Tuning a minibinder against a Vibrio HicB antitoxin

The target, a HicB family antitoxin from a Vibrio type II toxin-antitoxin system: MKIRFPIAIERGNANEVWGVVVPELVGCYSAGDSYDDALVMAKEAIETMCEVLNEEGKDIPEPSRIDDHIDGPDWSGWLWAYVEIET

The starting binder, 93 residues long: MKYMKKLLKKLKGKNYKGDNFSLVARDEKGRFLQINVDGRSVVIFLDMNEEEVENTLRLIKHLLRKVKKPEEKKIVEDIIEELEEELEELEEQ

A model of the two together, with the target as the first chain:
Amino acid sequence: MKIRFPIAIERGNANEVWGVVVPELVGCYSAGDSYDDALVMAKEAIETMCEVLNEEGKDIPEPSRIDDHIDGPDWSGWLWAYVEIET
Amino acid sequence: MKYMKKLLKKLKGKNYKGDNFSLVARDEKGRFLQINVDGRSVVIFLDMNEEEVENTLRLIKHLLRKVKKPEEKKIVEDIIEELEEELEELEEQ
């Protein structure tokens, strides 16, 4: 089954990584050296969290939409994308 | 978080890379640690709140089961122990 999660990406530069937060998954953080690397790292972090939830017998949260978050006060200037995982 | 700070400082000079396991200090100031095992990853910050520590511990314990080399297991176990101490301190506040 394929599920996609919205992710918020804080733009990096030569001295700062591209940080990733997954609004629906508290504690599911990742970082990359570029936008593309951040997407790869976010996928791995989400897969880790989903594996833990499955082992605990808990449901994986239903994915939200970028629209549900993008106008929130915490995300000014952040980039948004969807990351798809296979469960 | 004395152990985590010592580890991050050491890794800033050279990240640890094994066959299916790596420890990466990310950020030029070494403020967080990334643990990678078999295509799975967890990020640990020095300034996490209680819920973040709880969830991070669940993730790291899951990763520990995938670590094969005893010396790498010991590093992860030491990280877990320090996070458990941090959680206990946060719960007392």

The site centers on a target helix bearing the uncharged Met41, Ala45, Thr48, Met49 and Val52 among the acidic Glu44, Glu47, Glu51, Glu55 and Glu56. Beside it lie the target's strand residues Ser30 and Ala31 and loop residues including Val17, Val26, Tyr29 and Asp33. The binder meets this surface mainly with its third strand and second helix. All structures and binding outcomes here come from a predictive model, not from experiment.

Every mutation is in the binder, and each candidate is built on and compared with the running best, initially the starting design.

The first candidate changes leucine 63 to glutamine. This leucine, in the second helix, only grazes the target's Thr48. Predicted affinity falls, and the model cannot place the binder reliably. So light a contact does not explain the loss, though the leucine may also support the binder's own core.

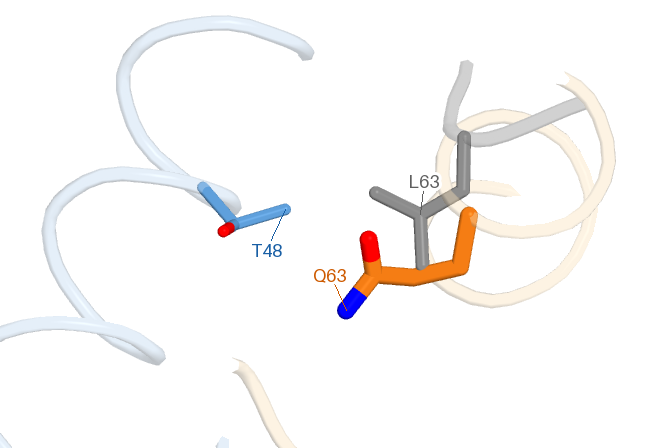
Leucine 63 to glutamine near the target's Thr48, with the old side chain in gray, the new in orange and target residues in blue. Only one of the repeated predictions is pictured each time, with dashes for its possible hydrogen bonds; the text follows the consensus of the predictions, so the two can differ.

The next candidate combines arginine 26 to proline, leucine 59 to lysine and histidine 62 to alanine. The arginine, in a loop, forms salt bridges with the target's Asp33 and Asp37. On the second helix, the leucine rests against the target's Thr48, Met49 and Val52, while the histidine hydrogen-bonds to its Glu51 and Glu55 and lies against its Glu51 and Val52. Predicted affinity drops sharply, with no dependable binding arrangement. Burying a lysine and stripping away the histidine ring could both be costly, but their effects cannot be separated from the proline's.

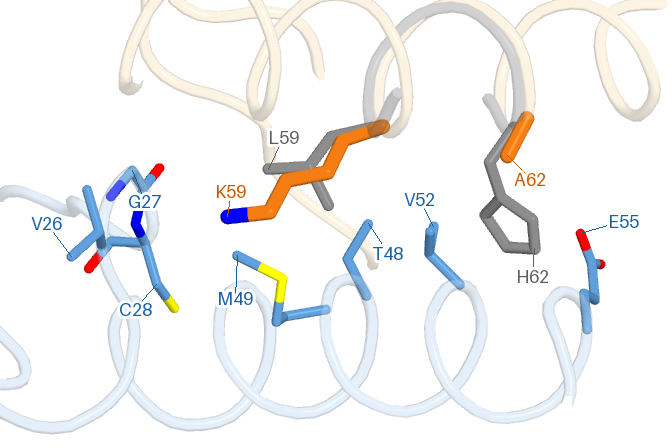
Leucine 59 to lysine and histidine 62 to alanine, overlaid on the earlier pose near the target's Thr48, Met49, Val52 and Glu55.

The same positions, with those same contacts, now take arginine 26 to tyrosine, leucine 59 to methionine and histidine 62 to phenylalanine. Predicted affinity is essentially unchanged, so the starting design stays. Tyr26 meets the target's Val17, Met59 its Cys28, Thr48 and Met49, and Phe62 its Glu51, Val52 and Glu55. Nonpolar packing seems able to stand in for the lost polar bonds.

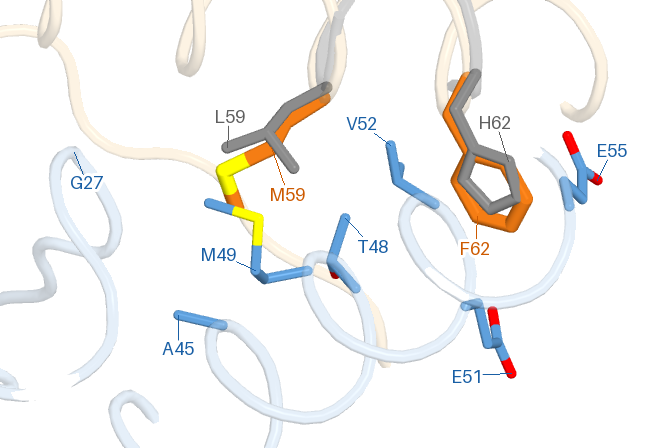
Leucine 59 to methionine and histidine 62 to phenylalanine, with the target's Thr48, Met49, Glu51, Val52 and Glu55.

Another candidate makes phenylalanine 45 to histidine, glutamate 51 to phenylalanine and arginine 58 to asparagine. The phenylalanine, on the third strand, lies against the target's Tyr29. On the second helix, the glutamate touches the target's Val26, and the arginine pairs with its Glu56 despite the like charge of its Lys58 nearby. This candidate is predicted to bind worse, and its placement is uncertain. Losing the salt bridge is one possible cause.

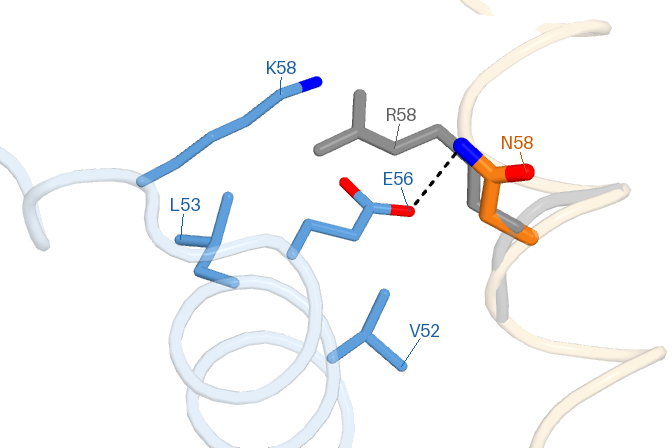
Arginine 58 to asparagine, near the target's Val52, Leu53, Glu56 and Lys58.

Valine 42 to leucine, valine 43 to tryptophan and arginine 65 to tyrosine come next. On the third strand, Val42 brushes the target's Thr48 and Val43 sits against its Tyr29 and Ser30, while the helical Arg65 pairs with its Glu55. The candidate comes out behind in the prediction, without a well-defined complex. The larger side chains may crowd the strand, and tyrosine cannot supply the arginine's charge.

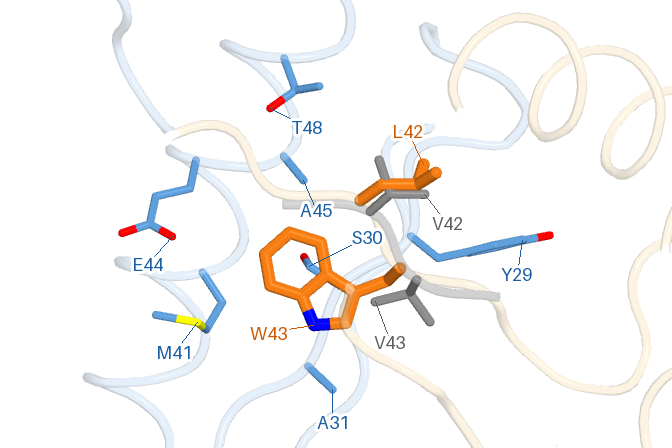
Valine 42 to leucine and valine 43 to tryptophan, with target residues including Tyr29, Ser30 and Thr48.

The following candidate carries arginine 26 to asparagine, arginine 58 to glycine and arginine 65 to serine. These arginines pair with the target's Asp33 and Asp37, its Glu56 and its Glu55, respectively. Binding is much less likely, by the model, which finds no convincing fit. Removing so much positive charge opposite an acidic surface probably hurts, and glycine may also loosen the helix.

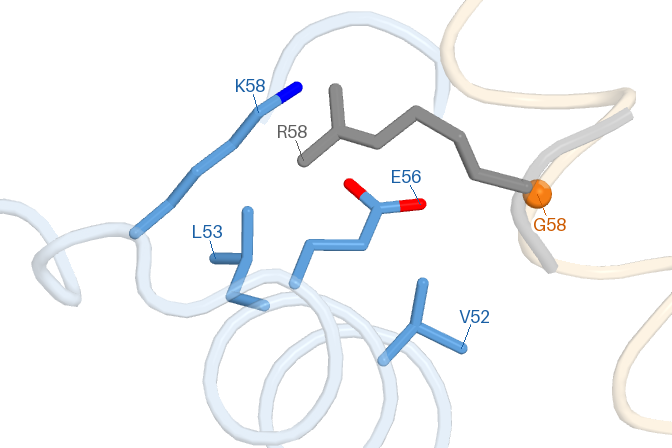
Arginine 58 to glycine, beside the target's Val52, Leu53, Glu56 and Lys58.

A single mutation, glutamate 28 to valine, alters a loop residue that just reaches the target's Asn15. The prediction is about level, and the mutation is not kept. The valine settles against the target's Val17, but this contact at the rim apparently adds little.

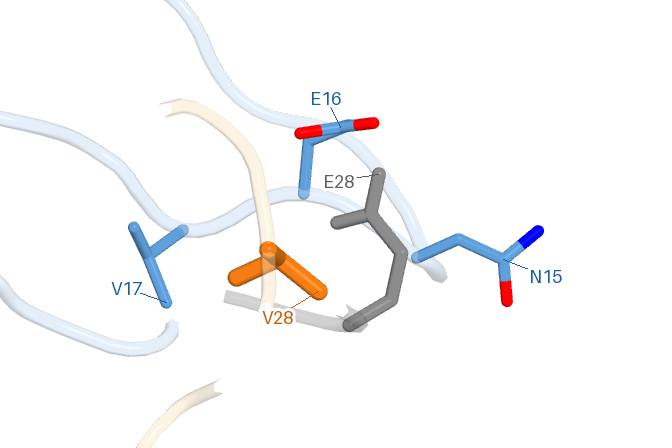
Glutamate 28 to valine, with the old binder overlaid on the new pose near the target's Asn15, Glu16 and Val17.

Leucine 63 to methionine returns to the helical residue that skims the target's Thr48. Predicted affinity decreases, and no trustworthy arrangement emerges. Since methionine is nonpolar, polarity alone cannot account for both results here. Glutamine and methionine each lack leucine's compact, branched shape, which may be what the position needs.

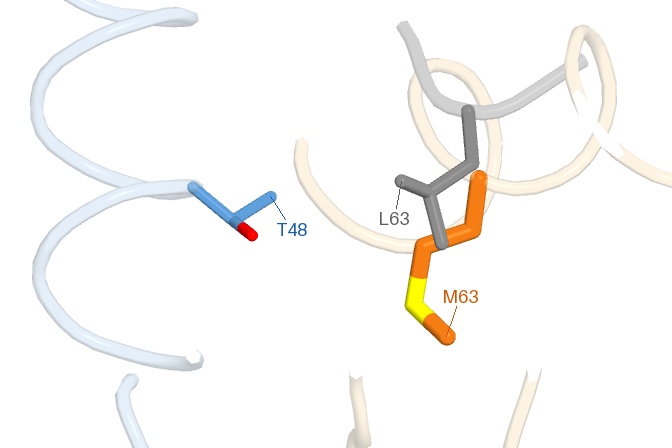
Leucine 63 to methionine, next to the target's Thr48.

The next candidate joins phenylalanine 32 to tryptophan, glutamine 34 to phenylalanine and asparagine 55 to phenylalanine. On the second strand, Phe32 covers the target's Val17 and Ala31, and Gln34 lightly touches its Ala31 and Met41. The helical Asn55 hydrogen-bonds to the backbone of the target's Val26. The model rates binding less likely and leaves the complex unresolved. Phenylalanine cannot make that hydrogen bond, and the added bulk may not fit.

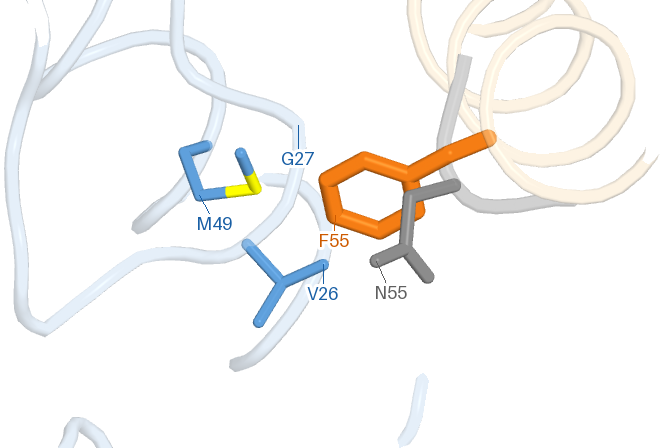
Asparagine 55 to phenylalanine, near the target's Val26, Gly27 and Met49.

Histidine 62 to glutamate, made alone, replaces the ring that lies by the target's Val52 and hydrogen-bonds to its Glu51 and Glu55. Predicted affinity falls steeply, and the binder has no reliable placement. The likely cause is repulsion from those target glutamates, together with lost packing. The neutral phenylalanine ring, tolerated earlier, would bring neither problem.

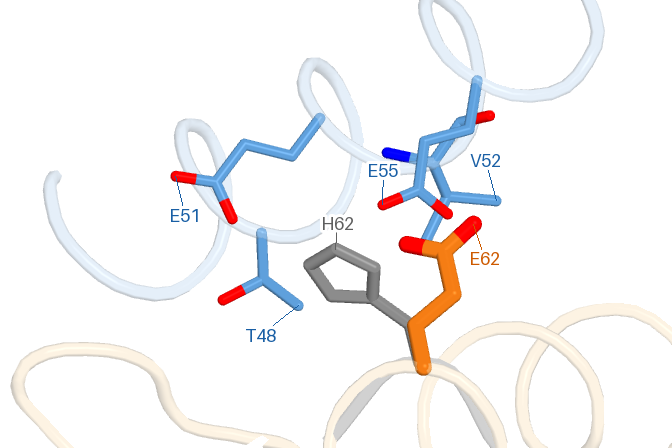
Histidine 62 to glutamate, overlaid on the earlier pose with the target's Thr48, Glu51, Val52 and Glu55.

Arginine 26 to alanine, arginine 40 to lysine and arginine 65 to proline follow. Arg26 pairs with the target's Asp33 and Asp37, and Arg65 with its Glu55. Arg40, on the third strand, lies over the target's Thr48 and forms salt bridges with its Glu47 and Glu51. The candidate comes out far behind in the prediction, with no credible complex. Lysine keeps its charge, but the other mutations forfeit salt bridges, and proline probably disrupts the helix.

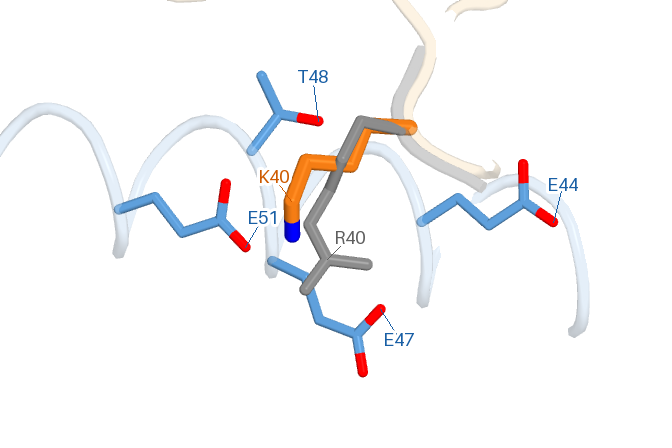
Arginine 40 to lysine, overlaid on the earlier pose with the target's Glu44, Glu47, Thr48 and Glu51.

Glutamate 28 to valine, at the loop near the target's Asn15, now accompanies serine 41 to tyrosine and leucine 59 to threonine. The serine, on the third strand, makes a backbone hydrogen bond with the target's Thr48, and the leucine covers its Thr48, Met49 and Val52. Predicted affinity decreases, and the docking is doubtful. The valine was neutral alone, so suspicion falls on an oversized tyrosine or an undersized threonine.

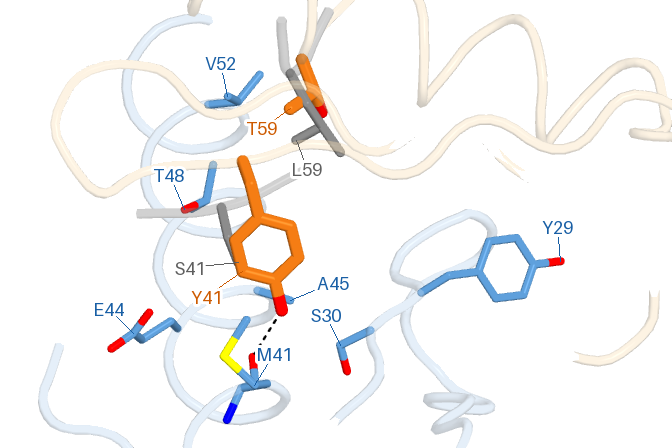
Serine 41 to tyrosine and leucine 59 to threonine, with target residues including Met41, Ala45, Thr48 and Val52.

Valine 24 to arginine changes a first-strand residue that has no consistent contact with the target. Predicted affinity rises, and this becomes the running best. The arginine just reaches the target's Asp33 and Met41, and the binder's Asn36 gains a hydrogen bond to the target's Glu44. Attraction to the acidic surface may explain more than the faint direct contact does.

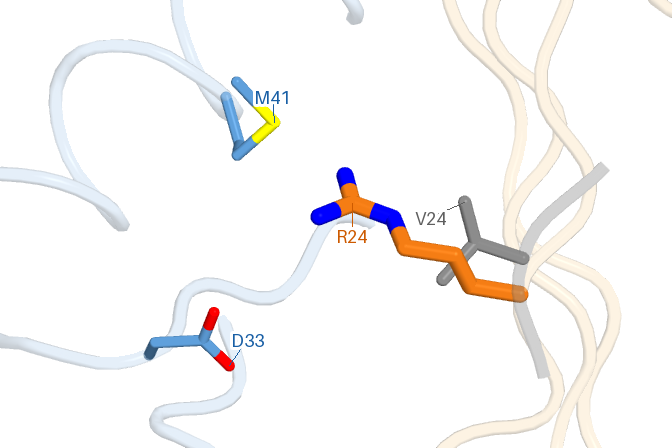
Valine 24 to arginine, near the target's Asp33 and Met41.

With Arg24 in place, a candidate adds phenylalanine 32 to leucine, glycine 39 to lysine and arginine 58 to tyrosine. The phenylalanine sits on the target's Val17 and Ala31, the loop glycine skims its Glu44 and Glu47, and the arginine pairs with its Glu56. The result is predicted to bind worse. Leu32 only brushes the target's Val17, Lys39 its Glu44, and Tyr58 its Val52 and Glu56, while the binder's Arg26 loses a contact with the target's Val17. Firm interactions seem to have been traded for glancing ones.

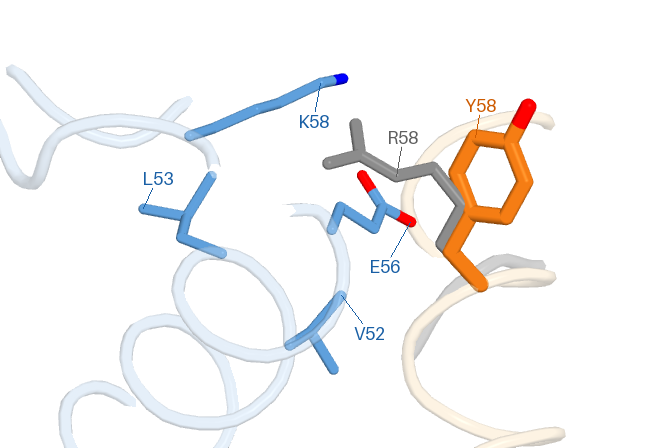
Arginine 58 to tyrosine, with the target's Val52, Leu53, Glu56 and Lys58.

Glutamate 51 to valine alters the binder's helical residue that leans on the target's Val26. Predicted affinity falls. The valine hardly reaches its partner, and it is also a poorer helix former. Since phenylalanine here belonged to a losing candidate too, a flexible side chain with reach may matter more than a hydrophobic one.

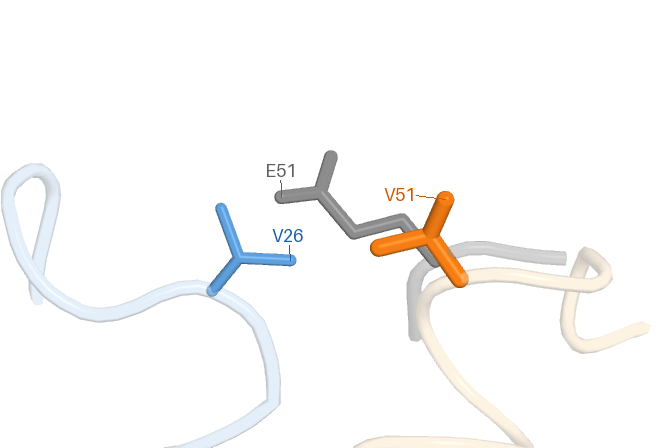
The binder's glutamate 51 to valine, facing the target's Val26.

Next is serine 41 to proline. In the running best, this third-strand serine hydrogen-bonds to the backbone of the target's Ala45 and, through its own backbone, to the target's Thr48. Predicted affinity increases greatly, and the proline is carried forward with Arg24. Its ring nestles against the target's Ser30, Met41, Glu44 and Ala45. The binder's Arg40 shifts a salt bridge from the target's Glu47 to Glu44, Leu63 closes on the target's Thr48, and Asn36 loses its hydrogen bond. A small, rigid, nonpolar ring probably fills a hollow too tight for tyrosine.

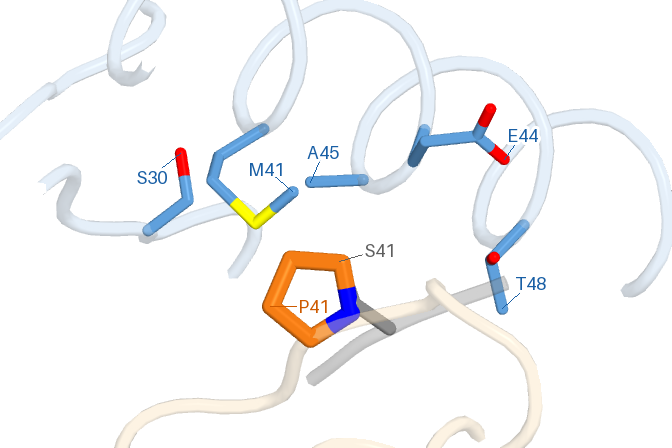
Serine 41 to proline, among the target's Ser30, Met41, Glu44, Ala45 and Thr48.

Onto this go arginine 26 to leucine, asparagine 36 to arginine and phenylalanine 45 to lysine. The loop arginine now rests on the target's Val17, the second-strand asparagine grazes its Met41, and the phenylalanine lies against its Tyr29. The candidate comes out ahead in the prediction, and all three mutations are kept. Leu26 covers the target's Val17 and Ala31, contacts that the binder's Phe32 gives up. Arg36 lies along the target's Met41, and Lys45 along its Tyr29. These long side chains may supply packing while adding favorable charge, but no single mutation can be credited.

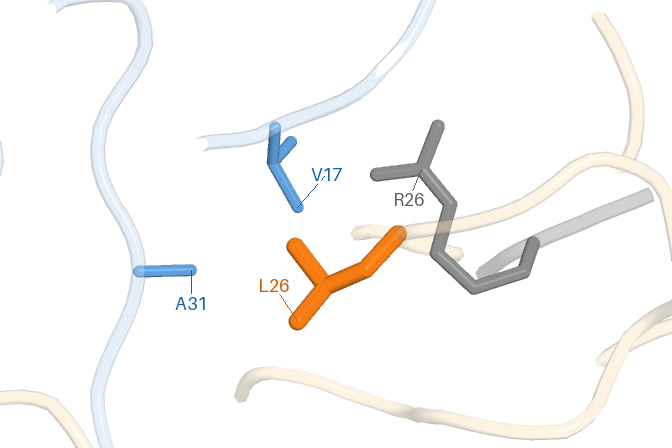
Arginine 26 to leucine, with the target's Val17 and Ala31.

That candidate is the overall best, carrying Arg24, Leu26, Arg36, Pro41 and Lys45. It is predicted to bind far better than the start, with a confidently modelled interface in which Arg24 forms a salt bridge with the target's Asp33.

Its sequence: MKYMKKLLKKLKGKNYKGDNFSLRALDEKGRFLQIRVDGRPVVIKLDMNEEEVENTLRLIKHLLRKVKKPEEKKIVEDIIEELEEELEELEEQ

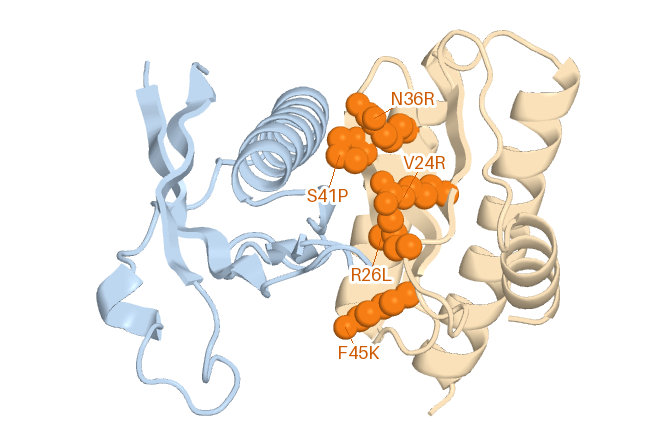
The whole final complex, with the target in pale blue, the binder in pale orange and side chains that differ from the start as orange spheres.

Against this target, the predictions favor close nonpolar packing bordered by positive charge. The clearest gain comes from proline at binder position 41, against the target's Met41, Glu44 and Ala45. On the binder's second helix, they favor leucine or methionine at 59, leucine at 63 and a histidine or phenylalanine ring at 62, covering the target's Thr48, Met49 and Val52. They also favor keeping the binder's Glu51 against the target's Val26.

Around this center, the favored design sets Arg24, Arg40, Arg58, Arg65 and Lys66 opposite target carboxylates, although only Arg24 is tested alone. It also places Leu26 on the target's Val17 and Ala31, Arg36 on its Met41, Val43 and Lys45 on its Tyr29, and Asn55 at the backbone of its Val26. The predictions argue most directly against negative charge at binder position 62, glutamine or methionine at 63 and valine at 51. Less certainly, since these mutations come in groups, they disfavor bulky rings at 41 and 43, polar residues at 59 and loss of the arginines at 58 and 65.